User: The target is a CDP-alcohol phosphatidyltransferase from Alistipes.

Target sequence: MYTTAYNQFAKEIAHYITYHCDGVNEGFEIFHDGYIAFVNYEAEYREVRGGDSYCGMWEMASELVSERTTVEAVWDEKGNEYPEIAEALQILLN

Starting nanobody, numbered sequentially: QVQLVESGGGLVQAGGTLKLSCAASGSTSSIKYMAWYRQAPGKQRELVASILSSGSTHYADSVKGRFTISKDNAENTLYLRMNSLKPEDTAVYYCKAFSRSGSRYGSYWGQGTQVTVSS

Predicted complex (target, then binder):
Amino acid sequence: MYTTAYNQFAKEIAHYITYHCDGVNEGFEIFHDGYIAFVNYEAEYREVRGGDSYCGMWEMASELVSERTTVEAVWDEKGNEYPEIAEALQILLN
Amino acid sequence: QVQLVESGGGLVQAGGTLKLSCAASGSTSSIKYMAWYRQAPGKQRELVASILSSGSTHYADSVKGRFTISKDNAENTLYLRMNSLKPEDTAVYYCKAFSRSGSRYGSYWGQGTQVTVSS
């Protein structure tokens, strides 16, 4: 099963999204074992009223409406393309 | 469909400077990623630098601090400013673009421009 061969690569992509993508539409590269994944992360937020009847204070919060991770392409450092790796990573990140 | 044409290559002495250009034409609004690659005689092609539509950049270790990638979005032109050139920088330099329009996507390559650094 080819998808299990790329678990660590997918974990690095997910880690980057968690700790570095604080925007709603960001493209980035992840380098792993001579491969380069070009990934796009899209998120949509809406403002919601933070429920706080405590001492009469109100805050505005953001709620995640949707998010989507797209593995746009996988290349190596020579510029060769690996669409099968891109597809495997996409499955792992869904 | 995107067309890429490189220019600015030439012969330069070690320690010198060159600025490469890559003019993009066609469906350029869909370009999400551009990069410079190079290939020396008898060697495999290698990534030199890349730039994302966000402006984020990456450099190969061998060129960090010497080369600068940049992009002029108004003219759809990618640049590579190469300072402190060394003989090992001698190669054909290729421009690459990745574009996506809906479900259609692909990589496009230029024809290359020769850079020769003499000692």

Advisor: Every structure and effect on binding described here comes from computation, not experiment.

User: The first variant changes the nanobody's Ser53 to Tyr and Ser107 to Asn. Ser53 has no steady contact, while Ser107 hydrogen-bonds to target Glu81. What happens?

Advisor: Predicted binding is weaker, so the starting design remains the parent. No reliable pose emerges, though the longer Asn may fit Glu81 poorly.

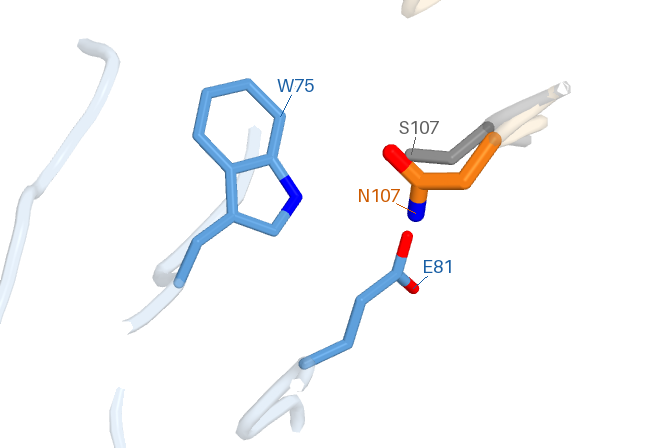
Ser107 to Asn near target Trp75 and Glu81, overlaid on the parent's pose, with old side chains gray, new ones orange and target residues blue. The close-ups each come from a single predicted structure, whose polar contacts are dashed; a bond that most other predictions lack is treated as absent in the text.

User: What about Ser50 to Lys and Leu52 to Met in CDR2? Ser50 hydrogen-bonds to target Glu29, and Leu52 rests against target Phe28, Glu29 and Phe38.

Advisor: The calculation strongly disfavors the pair and cannot place the nanobody with confidence. Lys complements Glu29 in charge but may be too long to replace Ser.

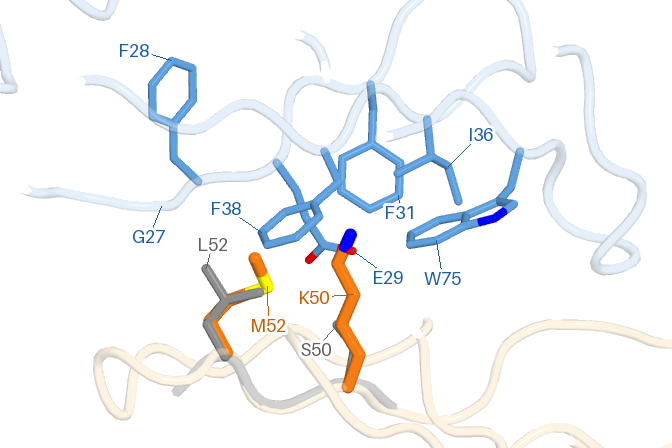
Ser50 to Lys and Leu52 to Met, overlaid on the parent's pose near target Glu29 and Phe38.

User: Suppose Tyr33 goes to Phe, Lys96 to Arg and Arg100 to Glu. On the target, Tyr33 hydrogen-bonds to Glu29 and touches Phe38 and Trp75, Lys96 touches Trp75, and Arg100 forms a salt bridge with Glu72.

Advisor: This is expected to hurt. The pose is uncertain, but Phe lacks the hydrogen-bonding hydroxyl, and Glu could repel target Glu72.

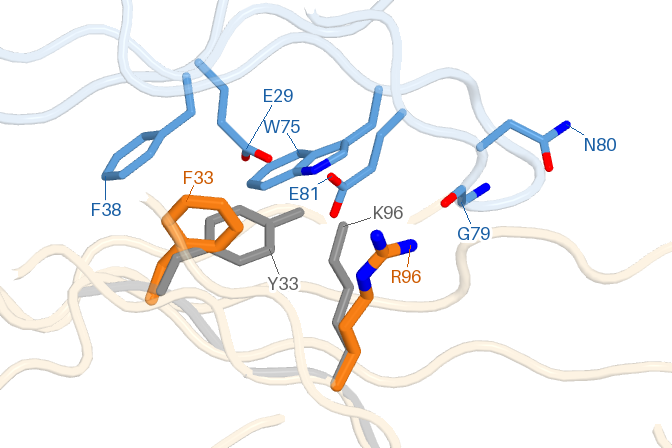
Tyr33 to Phe and Lys96 to Arg, overlaid on the parent's pose near target Glu29 and Trp75.

User: And Leu52 to Ile, His58 to Asn and Ser101 to Pro? Leu52 lies by target Phe38, His58 meets target Phe31, and Ser101 has no regular partner.

Advisor: Together they are predicted to weaken binding. With no dependable pose, I can only suggest that Asn covers Phe31 less well or Pro distorts CDR3.

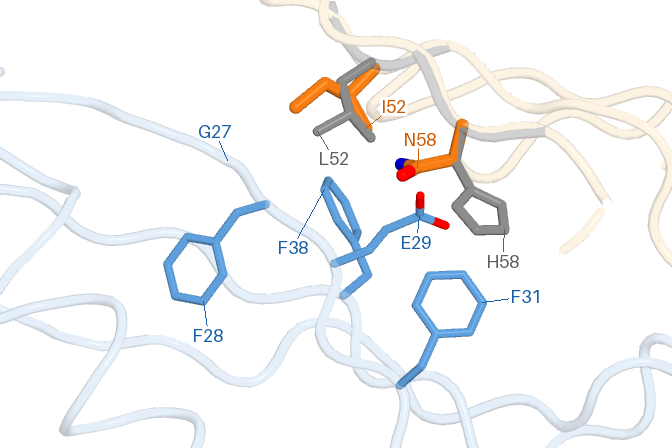
Leu52 to Ile and His58 to Asn, overlaid on the parent's pose near target Phe31 and Phe38.

User: What if Leu52 to Ile comes with Arg100 to Phe and Tyr105 to Asn? Arg100 pairs with target Glu72, while Tyr105 makes no lasting contact.

Advisor: Predicted binding is stronger, and this becomes the parent. Ile52 still touches target Glu29 and Phe38, Phe100 packs against target Phe38, Asn40 and Glu72, and Asn105 hydrogen-bonds to Glu72. Nanobody Ser53 also reaches target Glu26. The new packing and hydrogen bond may outweigh the lost salt bridge.

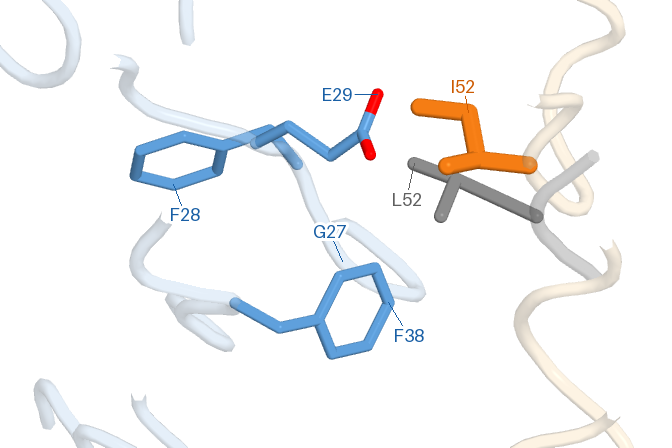
Leu52 to Ile beside target Phe28, Glu29 and Phe38.

User: From there, how do Ser53 to Glu and Ser107 to Asn fare? These serines hydrogen-bond to target Glu26 and Glu81, respectively.

Advisor: They are expected to hurt badly, and no trustworthy pose results. Glu53 may be repelled by target Glu26. Both variants containing Asn107 are disfavored, though neither isolates it.

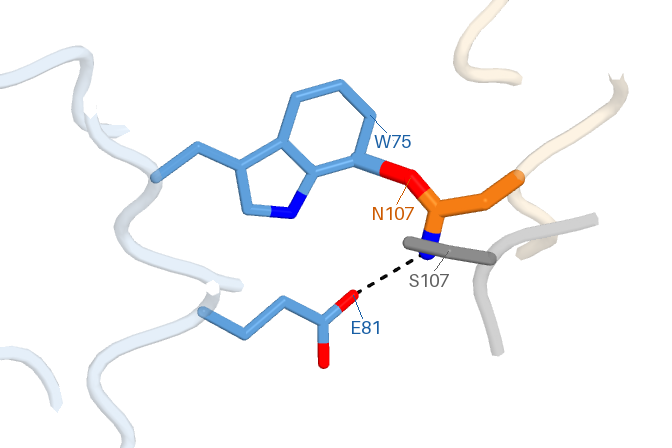
Ser107 to Asn beside target Trp75 and Glu81.

User: Consider Tyr33 to Val, Ile52 to Arg and Phe100 to His. All three original residues touch target Phe38.

Advisor: Predicted binding is much weaker. The placement is unresolved, but changing so much nonpolar packing around one aromatic ring at once is plausibly costly.

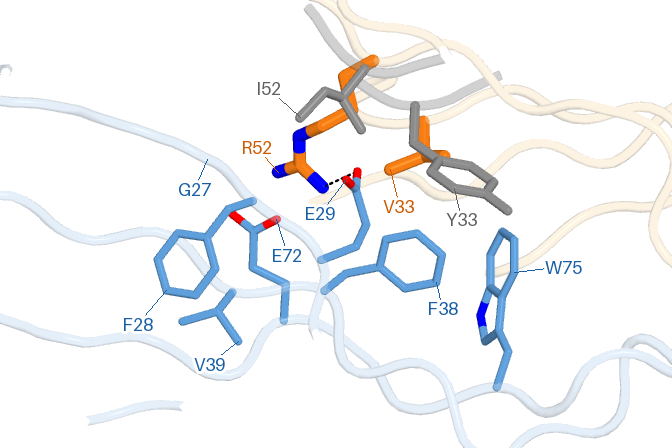
Tyr33 to Val and Ile52 to Arg near target Glu29, Phe38 and Trp75.

User: What about Ser50 to Gly and Lys96 to Thr? Ser50 bonds to target Glu29, and Lys96 leans on target Trp75.

Advisor: The pair is predicted to be strongly deleterious, with no clear pose. Gly has no hydroxyl to offer Glu29, and Thr may fall short of Trp75.

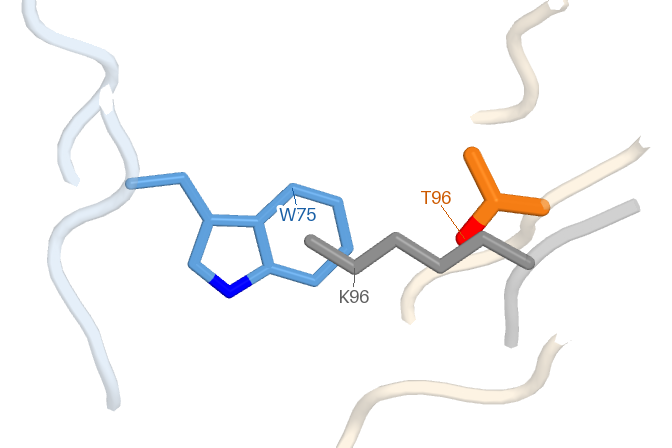
Lys96 to Thr beside target Trp75.

User: And Tyr33 to Lys with Ile52 to Tyr? Both current residues lie against target Glu29 and Phe38.

Advisor: The calculation heavily disfavors this variant and settles on no pose. Tyr may crowd position 52, and a charged Lys may suit the aromatic patch poorly.

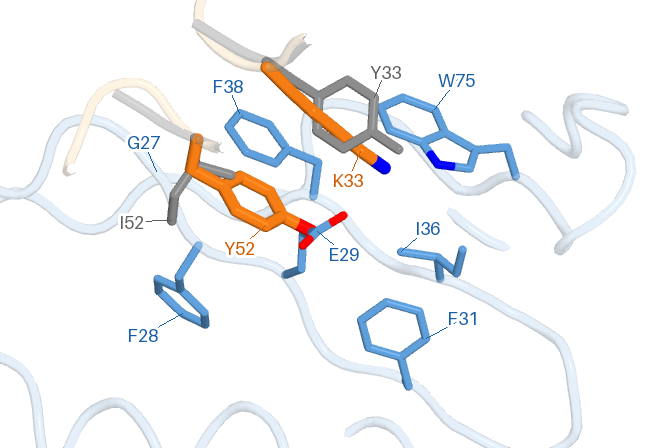
Tyr33 to Lys and Ile52 to Tyr, overlaid on the parent's pose near target Glu29 and Phe38.

User: Take Lys32 to Val, Ser50 to Thr and Ile52 to Ser. Lys32 and Ile52 touch target Phe38, and Ser50 bonds to target Glu29.

Advisor: They are predicted to weaken binding sharply. The pose is too uncertain to read, but shorter side chains at 32 and 52 could leave Phe38 uncovered.

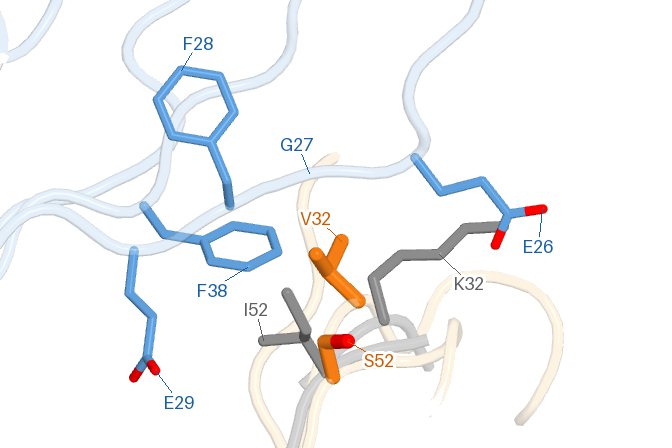
Lys32 to Val and Ile52 to Ser, overlaid on the parent's pose near target Glu29 and Phe38.

User: In CDR3, what do Phe100 to Gly and Ser101 to Tyr do? Phe100 contacts target Phe38, Asn40 and Glu72, while Ser101 has no steady partner.

Advisor: They are expected to help, and both carry into the new parent. Gly100 only grazes Glu72 and Tyr101 finds no consistent contact, so the contacts don't explain the gain. Gly might let the loop settle more comfortably.

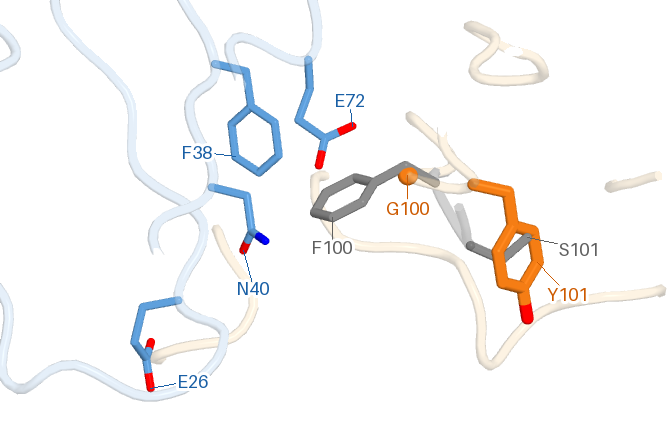
Phe100 to Gly and Ser101 to Tyr near target Phe38, Asn40 and Glu72.

User: How about Tyr33 to Ser with Ser53 to Tyr? Tyr33 hydrogen-bonds to target Glu29 and touches Phe38 and Trp75, whereas Ser53 currently has no stable contact.

Advisor: The calculation favors this pair, which makes the next parent. Ser33 keeps the Glu29 bond and Phe38 contact. Tyr53 hydrogen-bonds to the target's Gly27 backbone and packs against Gly27 and Phe38. Nanobody Lys32 gains contact with target Glu72, while Asn105 loses a hydrogen bond there but bonds to its backbone. Tyr53 appeared earlier in a disfavored variant, so it may need room from Ser33, or Asn107 may have masked its benefit.

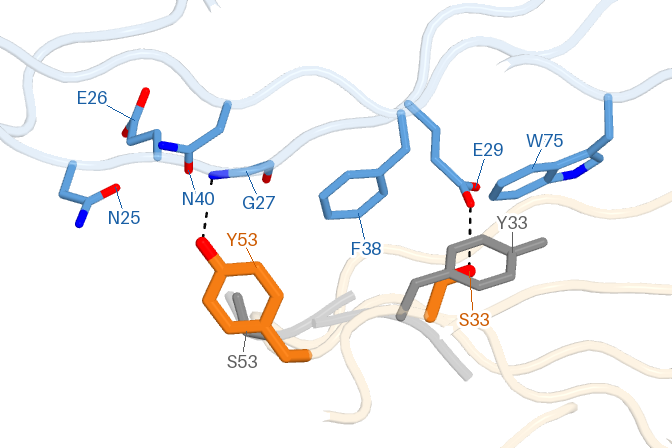
Tyr33 to Ser and Ser53 to Tyr near target Gly27, Glu29 and Phe38.

User: What about Lys32 to Arg and Gly100 to Phe? Lys32 touches target Phe38 and now forms a salt bridge with Glu72, which Gly100 merely brushes.

Advisor: The combination is predicted to be neutral, so the parent stays. Arg32 keeps the salt bridge and hydrogen-bonds to target Asn40, and Phe100 packs against Glu72. Nanobody Ser33 loses its bond to target Glu29, perhaps offsetting those gains.

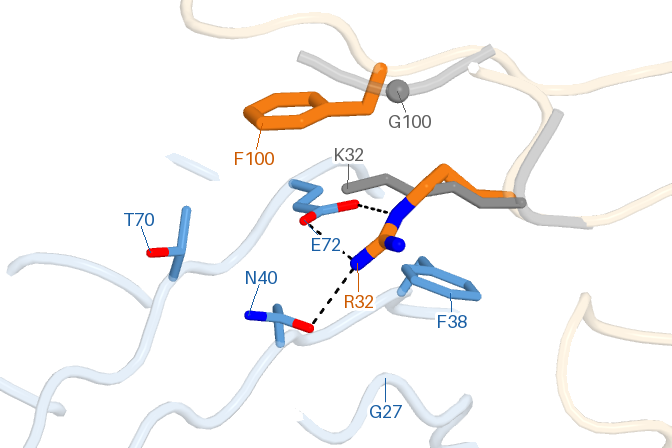
Lys32 to Arg and Gly100 to Phe near target Phe38, Asn40 and Glu72.

User: And Gly100 to His with Asn105 to His? Gly100 skims target Glu72, and Asn105 bonds to that residue's backbone.

Advisor: Predicted binding is far weaker. His100 hydrogen-bonds to Glu72, but His105 hardly reaches it, and nanobody Lys32 loses its salt bridge. The new bond probably cannot replace the interactions given up.

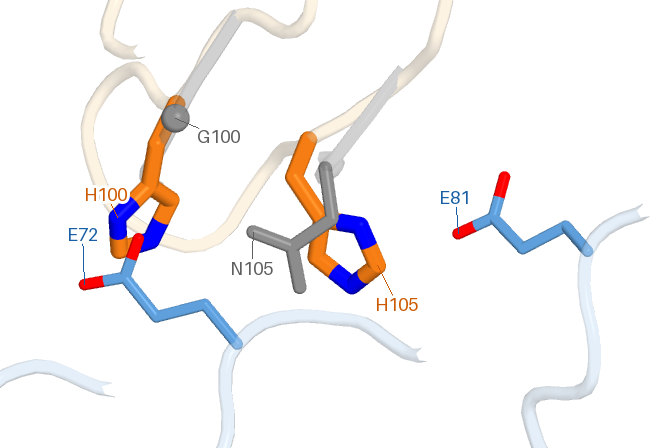
Gly100 to His and Asn105 to His near target Glu72 and Glu81.

User: Suppose Lys32 to Arg comes with Ser103 to Gln. Lys32 pairs with target Glu72, and Ser103 has no regular contact.

Advisor: Predicted binding is essentially unchanged, and the parent is kept. Arg32 again holds Glu72 and bonds to target Asn40, while Gln103 finds no partner. Either positive side chain seems to serve at 32.

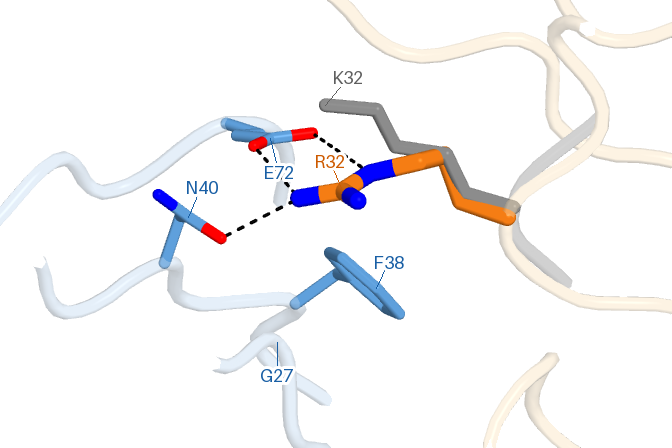
Lys32 to Arg beside target Phe38, Asn40 and Glu72.

User: What happens with Ile52 to Phe and Tyr101 to Lys? Ile52 sits against target Glu29 and Phe38, and Tyr101 has no persistent contact.

Advisor: This is expected to hurt considerably, and no convincing pose appears. Like Tyr, Phe may be too bulky at 52, though Tyr101 could also matter to the loop's shape.

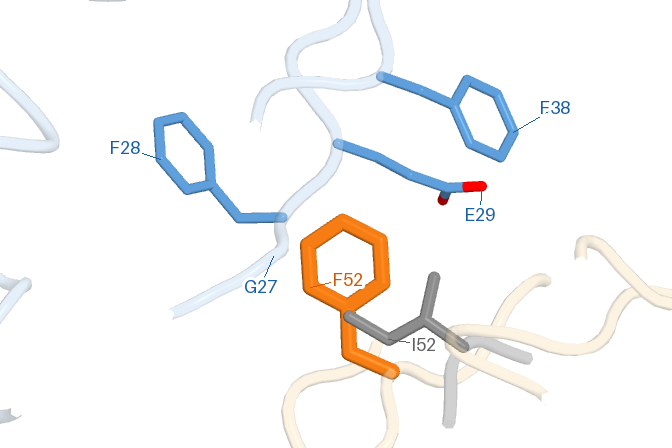
Ile52 to Phe beside target Phe28, Glu29 and Phe38.

User: How about Tyr53 to Ser and Gly100 to Tyr? Tyr53 engages target Gly27 and Phe38, and Gly100 lightly touches target Glu72.

Advisor: The variant is disfavored by the calculation. Tyr100 packs against Phe38 and Glu72, but Ser53 only brushes target Glu26. Nanobody Lys32 loses its salt bridge, and Ile52 shifts from target Phe38 to Phe28. A ring at 100 apparently doesn't compensate for these losses.

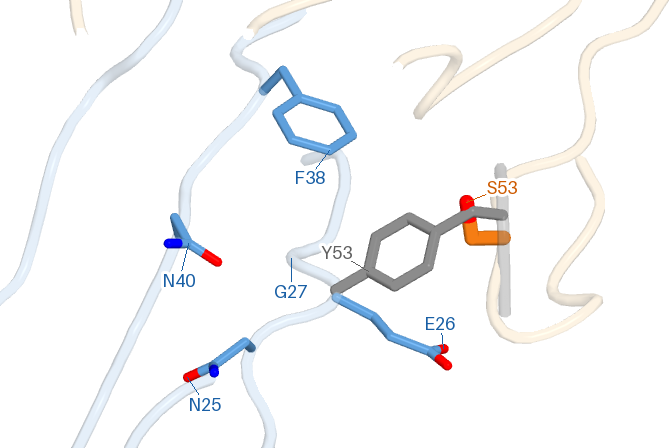
Tyr53 to Ser beside target Glu26, Gly27 and Phe38.

User: And Ser33 to Tyr, Tyr53 to Ser and His58 to Asn? On the target, Ser33 bonds to Glu29, Tyr53 bonds to the Gly27 backbone, and His58 touches Phe31.

Advisor: These mutations are predicted to be deleterious. Tyr33 regains target Trp75, and Asn58 keeps Phe31 while bonding to Glu29. However, Ser53 touches only target Glu26, and nanobody Lys32 packs against Glu72 no longer. Undoing the favored pairing at 33 and 53 is the likely cost.

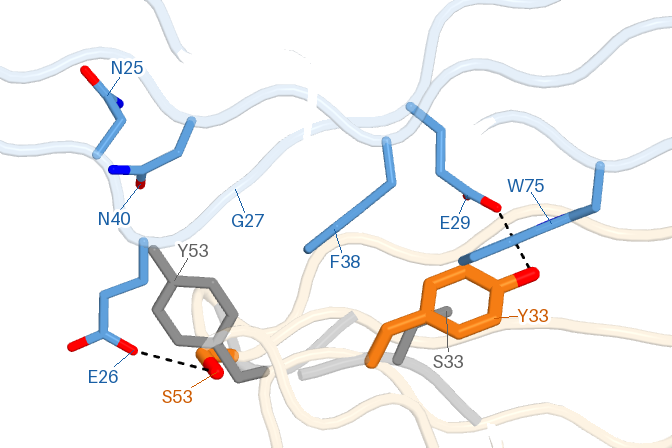
Ser33 to Tyr and Tyr53 to Ser near target Gly27, Glu29, Phe38 and Trp75.

User: Which design is best overall, and what does this target want?

Advisor: The best is the current parent, carrying Tyr33 to Ser, Leu52 to Ile, Ser53 to Tyr, Arg100 to Gly, Ser101 to Tyr and Tyr105 to Asn. Its predicted binding is much stronger than the starting design's, with moderate confidence in the interface.

Final sequence: QVQLVESGGGLVQAGGTLKLSCAASGSTSSIKSMAWYRQAPGKQRELVASIIYSGSTHYADSVKGRFTISKDNAENTLYLRMNSLKPEDTAVYYCKAFSGYGSRNGSYWGQGTQVTVSS

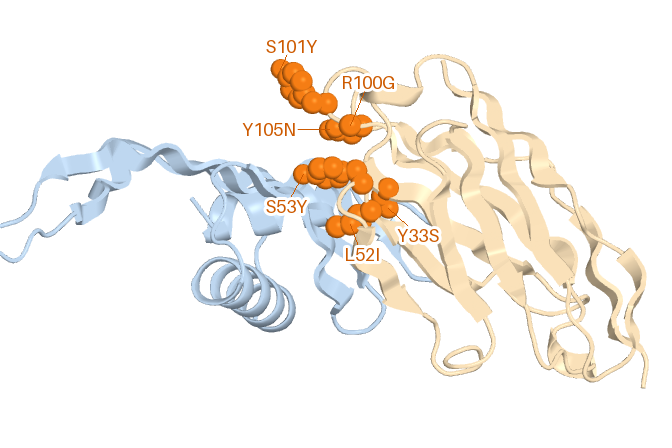
The whole final complex, with the target pale blue, the nanobody pale orange and side chains that differ from the start as orange spheres.

The predictions favor surrounding target Phe38 with a medium-sized aliphatic residue at nanobody position 52 and Tyr at 53, paired with Ser at 33. They also favor partners for the target's glutamates: small hydroxyls at 33 and 50 for Glu29, Lys or Arg at 32 for Glu72, Asn105 for the Glu72 backbone, and Ser107 for Glu81.

The unmutated nanobody Phe98 packs against target Phe38 and Trp75, while framework residues Tyr37, Gln44, Arg45, Leu47 and Trp109 hold the target's loop from Glu77 to Gly79. Position 100 needs no large side chain.

The predictions argue against acidic residues facing the glutamates, aromatic or charged residues at 52, replacing Ser50 or Ser107, and CDR3 changes that cost Lys32 its salt bridge. Every variant combines mutations, so these preferences at individual positions remain inferences.